The target is HIT domain-containing protein.

Target sequence: MQTFLAYARFDLYPVSPGHLLLIPFRHVASFFEATEAEQAALLSLVHDARRLLDEQYAPDGYNIGVNIGAAAGQSVMHLHVHVIPRYQGDMEEPKGGVRGVIPGKRGY

Starting binder sequence: GEEELERAVETRVEYLKEAVKHERERGAKSHEGNILVPVFSEEQAEKLAKRLKEEEGEDAERAVRFLVKDSKGRLKALKNIKQVKELLRSR

Predicted complex (target, then binder):
């Protein structure tokens, strides 16, 4: 019997329309503590999420990321892979993308 | 077998309780099925929905949609077991 090791849910506090969270069923805090099978399941689910979101929201791009540890802003100790759809014009100067986790460092 | 499936469903429902708790915070929009759970057979979907309802209630059951791939490999998020069966049979 084939089983999935991860599921998805729409974020309760979305950054953008269609913001998805991909979550291993097992309670692990870090991507690095997930098993190889769980990591593979999460990556597979990233691809599936992109297809679902492309169809339903037609975004212009994506940011994908994780917060690991309090220093990186992790507040819930259950791994969440963020899939954040992006839309043309949703911010004035988007260049830098995930570099913006430290706000003054986004630009280059 | 049947017992292996029941155990897998039991485990999935146990781990989903936290997601259900968070969905209850969403209020009225929780009925939109914001928890997306991959399934590969109609039996998985049926047993998961039934057990989730039994252990956590109807609001928890309504919070879940099943992720199923259609015949073209596209991922569909379906709430209705009848639709899940129809899609899986068309593959």
């Amino acid at each position: 019997m084939q089983t999935f090791l991860a599921y998805a849910r729409f974020d309760l506090y979305p950054v953008s329309p269609g913001h998805l969270l991909l979550i291993p069923f097992r309670h692990v805090a870090s991507f690095f503590e997930a098993t190889e099978a769980e990591q593979a399941a999460l990556l597979s689910l990233v691809h599936d999420a992109r297809r679902l979101l492309d169809e339903q929201y037609a975004p212009d791009g994506y940011n994908i990321g994780v917060n690991i540890g309090a220093a990186a802003g992790q507040s819930v100790m259950h791994l969440h892979v963020h899939v954040i759809p992006r839309y043309q014009g949703d911010m004035e100067e988007p260049k830098g993308g995930v570099r913006g986790v430290i706000p003054g460092k986004r630009g280059y | 077998g049947e017992e292996e499936l029941e155990r897998a469903v039991e485990t999935r429902v146990e781990y989903l309780k936290e997601a259900v708790k968070h969905e209850r915070e969403r209020g009225a929009k929780s009925h939109e099925g914001n928890i997306l759970v991959p399934v590969f057979s109609e039996e998985q979907a049926e047993k998961l929905a039934k057990r989730l309802k039994e252990e956590e209630g109807e609001d928890a059951e309504r919070a879940v949609r099943f992720l199923v791939k259609d015949s073209k490999g596209r991922l569909k998020a379906l709430k209705n077991i009848k639709q899940v069966k129809e899609l899986l049979r068309s593959r």

All structures and binding effects described here were computed by a model, and none was measured experimentally.

## Trial 1: H31N

The substitution H31N, in a binder loop, increased predicted affinity. Neither histidine nor asparagine made a lasting contact with the target, so the interface offered no explanation. This variant became the parent, the design on which further substitutions were made.

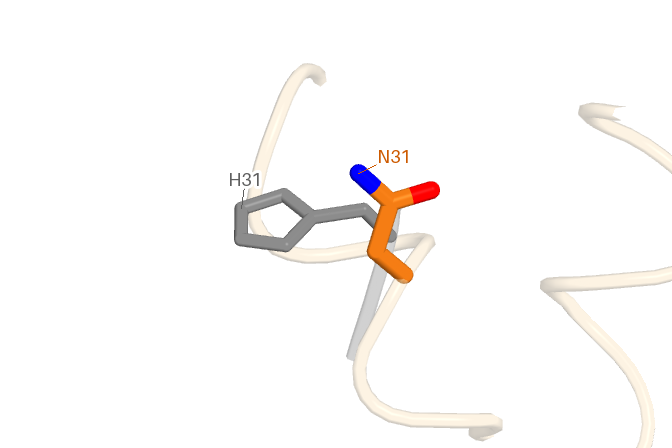
H31N, with no target residue near enough to draw; close-ups show the old side chain in gray, the new one in orange and target residues in blue. Only one of the repeated predictions is pictured each time, with dashes for its possible hydrogen bonds; the discussion ignores those that don't recur across predictions.

## Trial 2: N34F

With N34F, in the loop before the binder's first strand, computed binding went down sharply. N34 had rested against target F10 and shared a backbone hydrogen bond with it. Phenylalanine lost that bond and only grazed target A8, R9 and F10, while binder L16 lost contact with target Y7. The bulky ring probably kept the two backbones from pairing, and a new salt bridge from binder E23 to target R9 did not compensate. The parent was kept.

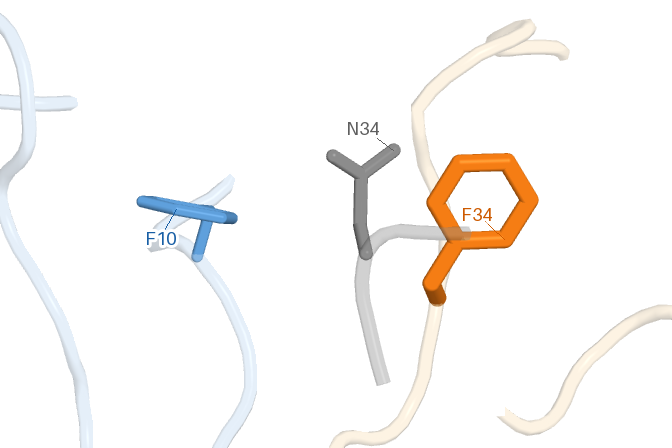
N34F beside target F10.

## Trial 3: Y15Q+N34P+A77V

Y15Q+N34P+A77V made the modelled interaction much weaker and was discarded. Proline, which has no amide hydrogen and restricts the backbone, lost the hydrogen bond to target F10. In the binder's first helix, Q15 still touched target F25 but gave up the tyrosine's contacts with target R26 and H27. V77, in the third strand, settled against target L52. Either loss could have mattered, but the trial did not separate them.

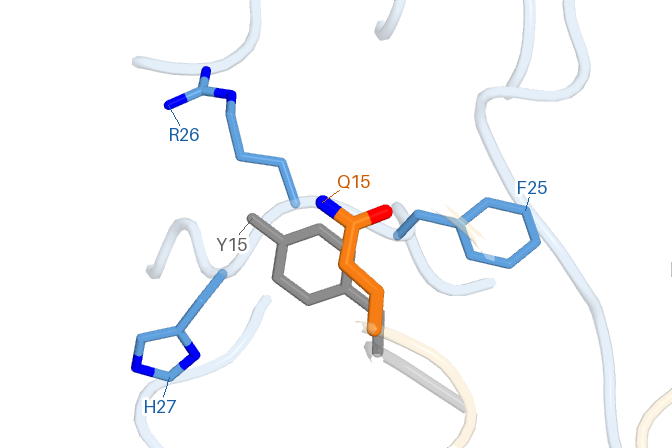
Y15Q with target F25, R26 and H27.

## Trial 4: E23N+N34L+L75A

The combination E23N+N34L+L75A came out ahead in the prediction and became the parent. In the first helix, E23 had only brushed target F10, whereas N23 formed a hydrogen bond with target R9. Binder L34 preserved both the backbone bond and the packing with target F10, unlike phenylalanine or proline, which suggests that this position can vary as long as the pairing survives. In the third strand, A75 lay against target D48 as leucine had. The gain could not be assigned to any one substitution.

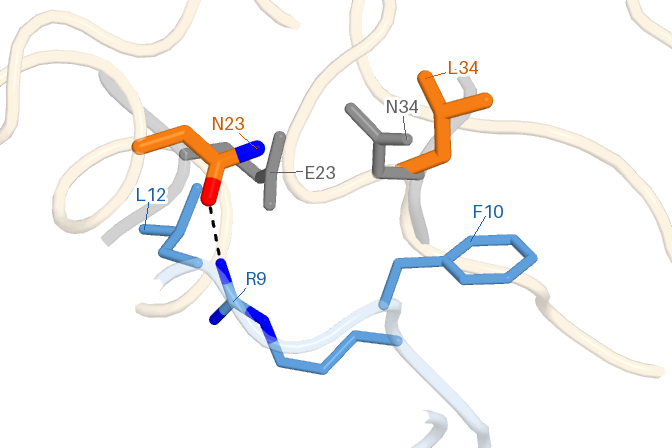
N34L and E23N with target R9, F10 and L12.

## Trial 5: A63F

Predicted affinity was essentially unchanged by A63F, in the binder's third helix. Neither side chain engaged the target, so the added hydrophobic surface had no partner across the interface. The parent was retained.

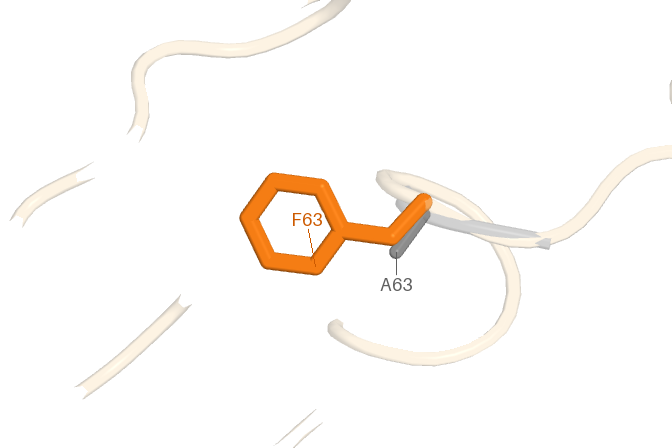
A63F, with no target residue close enough to show.

## Trial 6: R12A

Computed binding went up with R12A, in the first helix. Arginine had lain against target F4 and F25 and formed a hydrogen bond to the F4 backbone. Alanine gave up the bond but still touched both residues, and binder A8 and V9 now reached target F4 too. Binder Y15 also regained a contact with target R26. A small side chain probably let the helix sit more snugly on this aromatic patch, outweighing the lost bond. R12A was carried forward.

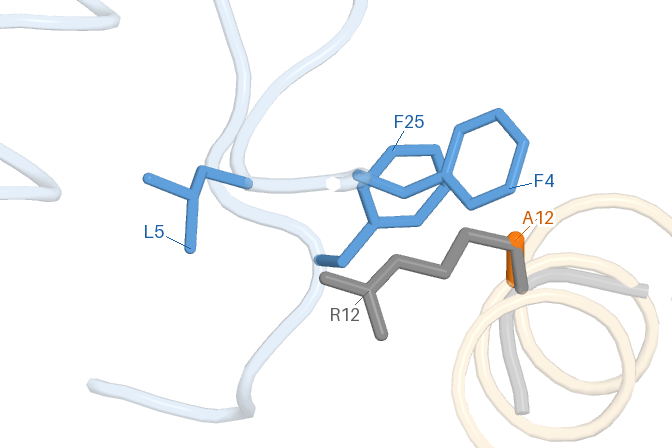
R12A with target F4, L5 and F25.

## Trial 7: E32A

The loop substitution E32A lowered predicted affinity and was not kept. Glutamate had made no persistent contact, whereas alanine met target L12, and new hydrogen bonds linked binder A19 to target R9 and binder G33 to target F10. These gains did not explain the decline, a reminder that more contacts need not mean stronger predicted binding.

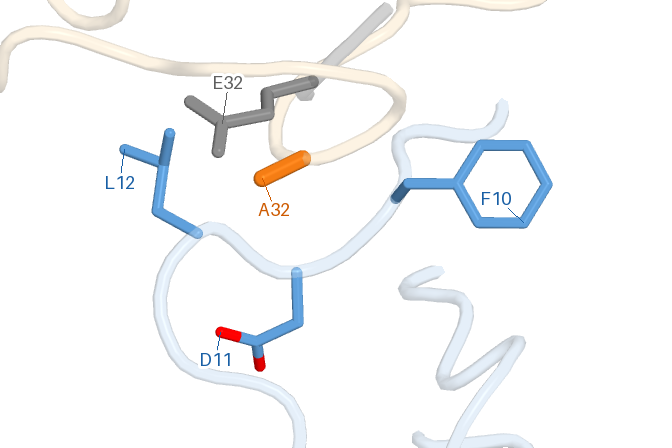
E32A near target F10, D11 and L12.

## Trial 8: A8S+N23Q+R26V

A8S+N23Q+R26V, all in the first helix, fell behind the parent in the prediction and was set aside. Serine exchanged alanine's packing against target F4 for a bond to its backbone and a contact with target T3. Glutamine, one methylene longer than asparagine, lost the hydrogen bond to target R9. Valine touched target L12, where arginine had touched target Y13. The lost bond and the lost nonpolar packing were both plausible causes, but neither was tested alone.

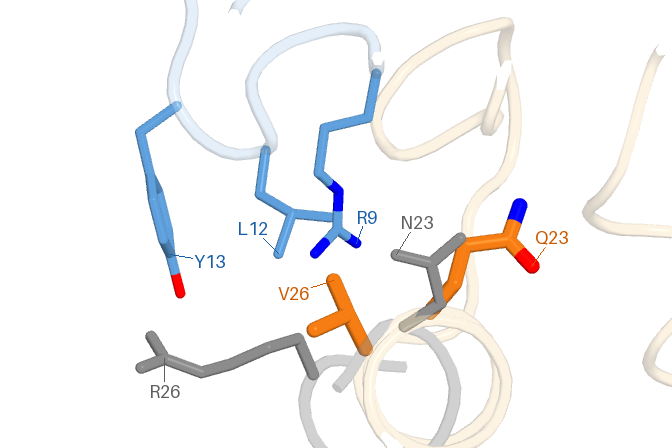
R26V and N23Q with target R9, L12 and Y13.

## Trial 9: A63F

A63F was tried again, now on the parent carrying R12A, and computed binding stayed about level. The third-helix position still had no steady partner on the target. Binder Y15 lost its contact with target R26 at no evident cost, and the parent stood.

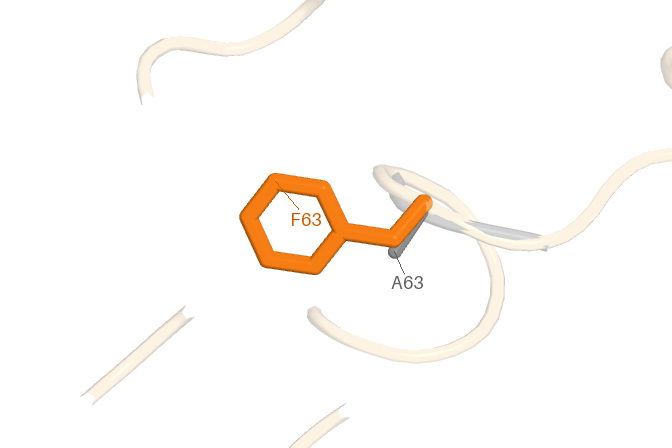
A63F in the R12A background, with no target residue within drawing range.

## Trial 10: L16F+R26K+L36R

Predicted affinity decreased greatly with L16F+R26K+L36R, and the variant was dropped. The model could not place it reliably on the target, so its contacts were unknown. In the parent, first-helix residues L16 and R26 had touched target F25 and Y13, respectively. L36, in the first strand, had paired with the backbone of target A8 and nestled against target A8 and F10. A charge at that nonpolar site, or extra bulk at position 16, may have disrupted the fit.

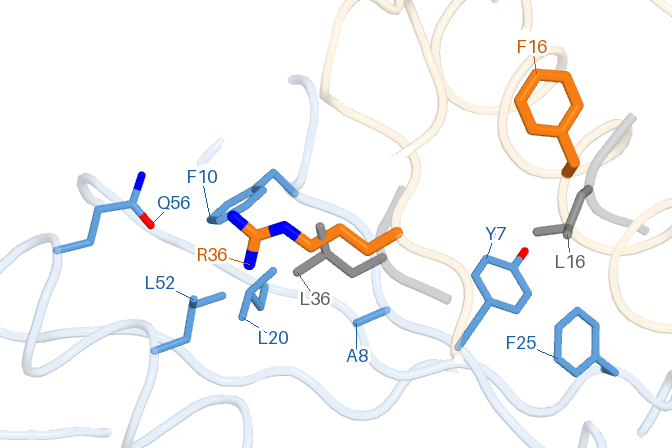
L36R and L16F, laid onto the parent's pose, with target residues including Y7, A8, F10 and F25.

## Trial 11: H22E

H22E, in the first helix, left the modelled interaction about as strong as before. Histidine had made no stable contact, and glutamate only skimmed target R9 and V76, forming no salt bridge despite the opposite charge of the arginine. The substitution was not adopted.

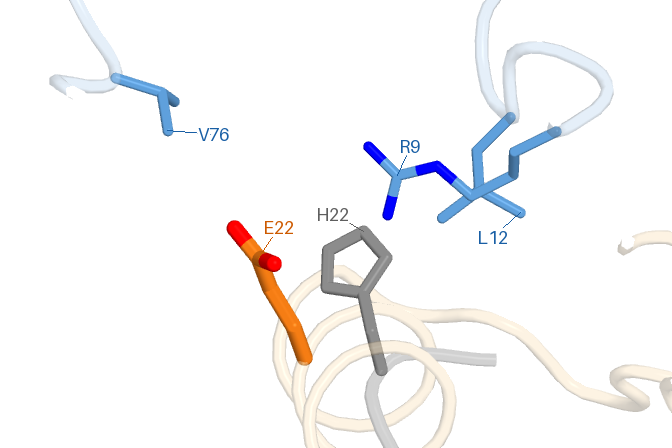
H22E near target R9, L12 and V76.

## Trial 12: L16M

Predicted affinity was much lower with L16M, also in the first helix. Both side chains lay against target F25, so the contacts alone did not account for the drop. Branched leucine may fill this space, or support the binder's own fold, better than flexible methionine. Leucine was retained.

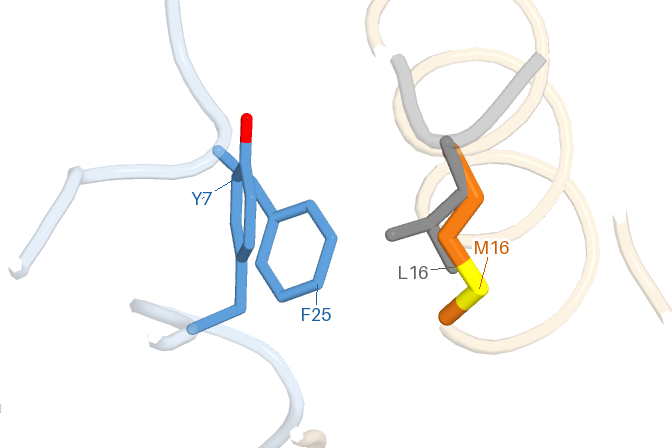
L16M with target Y7 and F25.

## Trial 13: T11N

T11N made no appreciable difference to computed binding. Although this first-helix position adjoins binder A12, neither threonine nor asparagine held a contact with the target. Binder A75 gained a contact with target L52 without evident benefit, and the parent was unchanged.

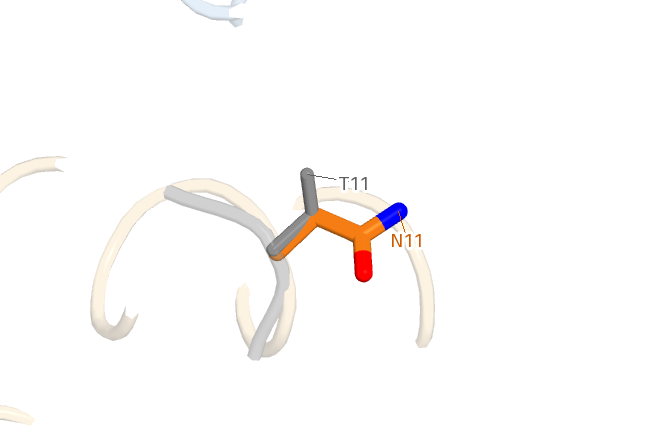
T11N, with no target residue near enough to appear.

## Trial 14: A19G+F40Y+K69F

The modelled interaction got weaker with A19G+F40Y+K69F, so the parent was kept. In the second strand, phenylalanine lay against target D48 and R51, removing lysine's proximity to the positive R51 but also its salt bridge to D48. Glycine lost alanine's light touch on target Y7 and may have loosened the first helix. Loop residue 40 traded glancing contacts with target Q2 and T3 for equally faint ones with S44 and D48. The missing salt bridge was a plausible contributor, though it was not isolated.

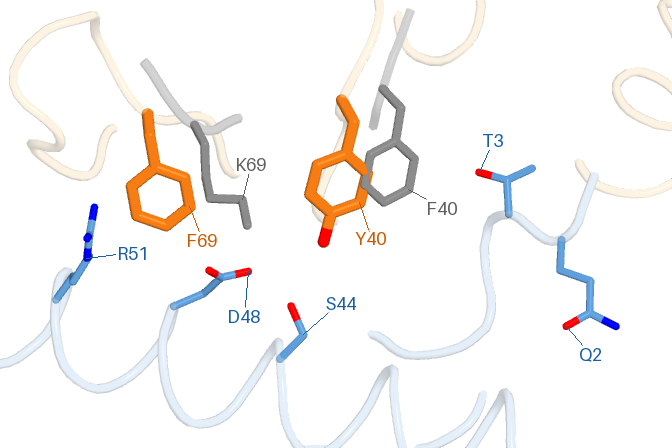
K69F and F40Y with target Q2, T3, S44, D48 and R51.

## Trial 15: A12E+G33I+K69Y

A12E+G33I+K69Y came out far behind in the prediction and was rejected. Glutamate formed a hydrogen bond with target T3 and still touched F4, but no longer met target F25. Tyrosine replaced the salt bridge to target D48 with a hydrogen bond. In the loop, I33 lost glycine's faint contact with target F10, and binder L36 also came away from that ring. A long, charged residue at position 12 may suit the aromatic patch poorly, as R12A had suggested, but all three substitutions could have contributed.

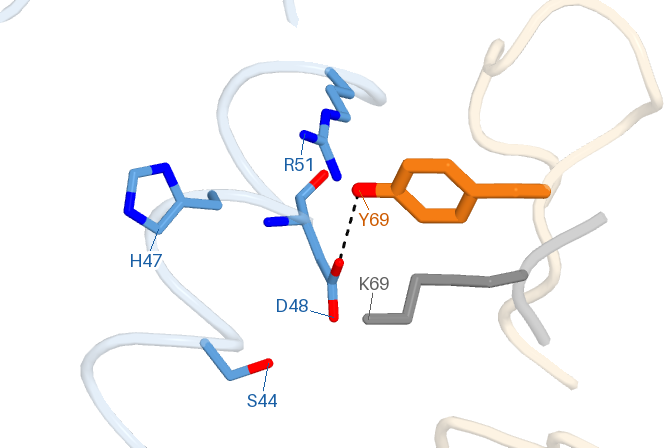
K69Y with target S44, H47, D48 and R51.

## Trial 16: K21R

With K21R, predicted affinity held roughly steady. The exchange preserved the positive charge at a first-helix position where neither residue engaged the target. It was not carried forward.

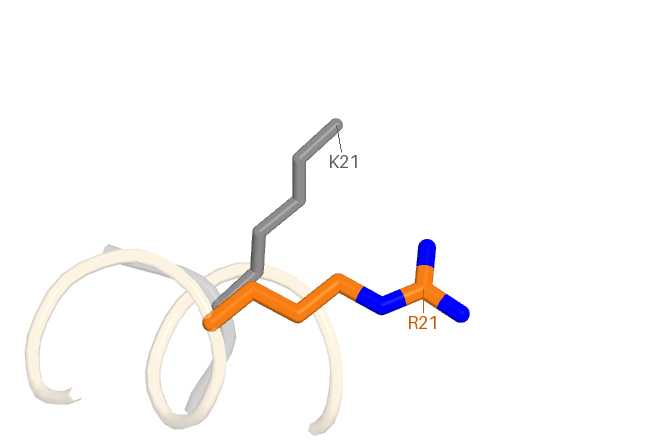
K21R, with no target residue close enough to draw.

## Trial 17: H22D

H22D finished about even with the parent in the prediction and was not kept. Like histidine, aspartate found no lasting partner on the target. Together with H22E, this suggested that a negative charge at this first-helix position offered little.

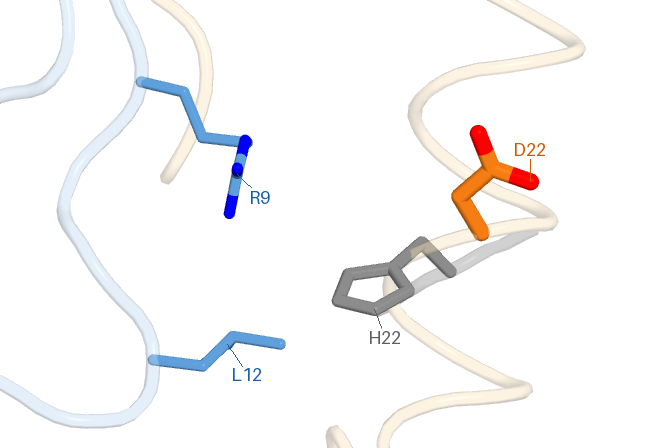
H22D near target R9 and L12.

## Trial 18: L48F

Computed binding went down with L48F, in the second helix. Both residues contacted target F4, and the variant added contacts from binder V39 to target F4 and from binder A75 to target L52. The contacts therefore did not explain the result, although the larger ring may have strained the local packing. The parent was retained.

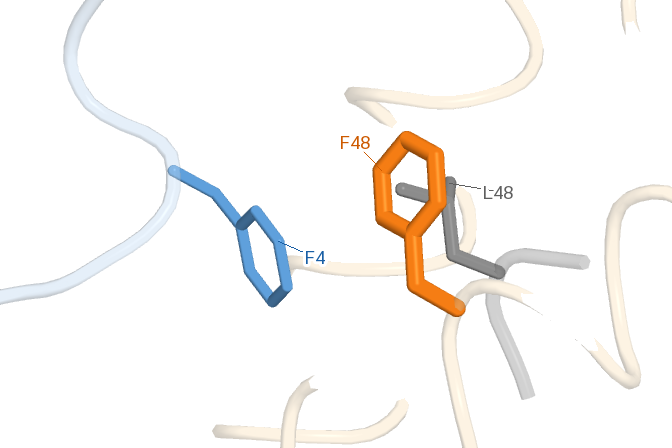
L48F beside target F4.

## Trial 19: G1L+A19H+A75E

G1L+A19H+A75E caused a large decrease in predicted affinity and was discarded. In the third strand, E75 formed a salt bridge with target R51 but also brought its negative charge close to target D48. In the first helix, H19 turned a light contact with target Y7 into packing and a hydrogen bond, while binder N23 lost its bond to target R9. At the N-terminus, leucine lost glycine's marginal contact with target M1. Charge repulsion and the lost bond may have outweighed the new interactions.

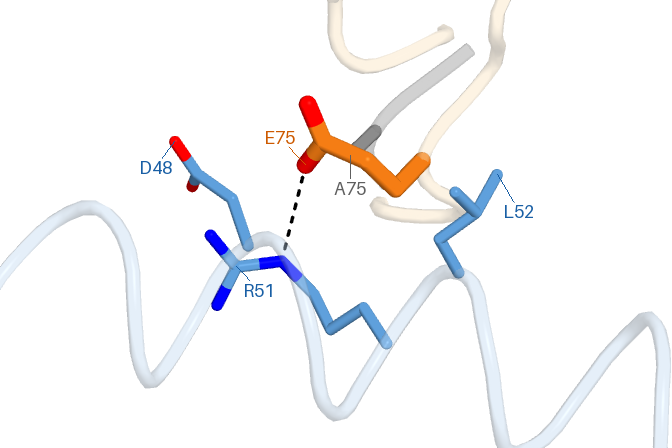
A75E with target D48, R51 and L52.

## The final design

The best design was the parent established in trial 6, carrying R12A+E23N+H31N+N34L+L75A. Its predicted affinity was far higher than that of the starting binder, and its interface was modelled with confidence.

Final binder sequence: GEEELERAVETAVEYLKEAVKHNRERGAKSNEGLILVPVFSEEQAEKLAKRLKEEEGEDAERAVRFLVKDSKGRAKALKNIKQVKELLRSR

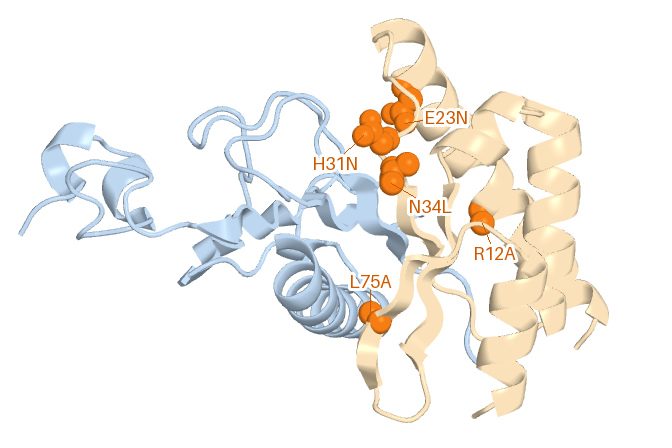
The final complex, with the target in pale blue, the binder in pale orange and side chains that differ from the start as orange spheres.

## What the target wants from a binder

The predictions favored close nonpolar packing around target F4 and F25. Binder A8, V9, A12, V37, Q44 and L48 surrounded the first ring, and A12, Y15 and L16 covered the second. Single substitutions gave the clearest preferences: alanine over arginine at position 12, leucine over methionine at 16, and leucine over phenylalanine at 48.

They also favored backbone pairing of binder L34 and L36 with target F10 and A8, with binder I35 and P38 resting on target Y7. Asparagine or leucine at position 34 preserved this pairing. Evidence from combined substitutions, and therefore less certain, supported leucine at 36, asparagine at 23 to bond with target R9, lysine at 69 to pair with target D48, and an uncharged residue at 75.

The changes to avoid, by these predictions, were phenylalanine at binder position 34 and, more tentatively, proline there, a charge at 36, an aromatic residue at 69 or an acid at 12 or 75. The substitutions tried at 11, 21, 22 and 63 made little difference. In the binder's loop, the predictions preferred asparagine to histidine at 31 and glutamate to alanine at 32, although neither preferred residue held a contact with the target.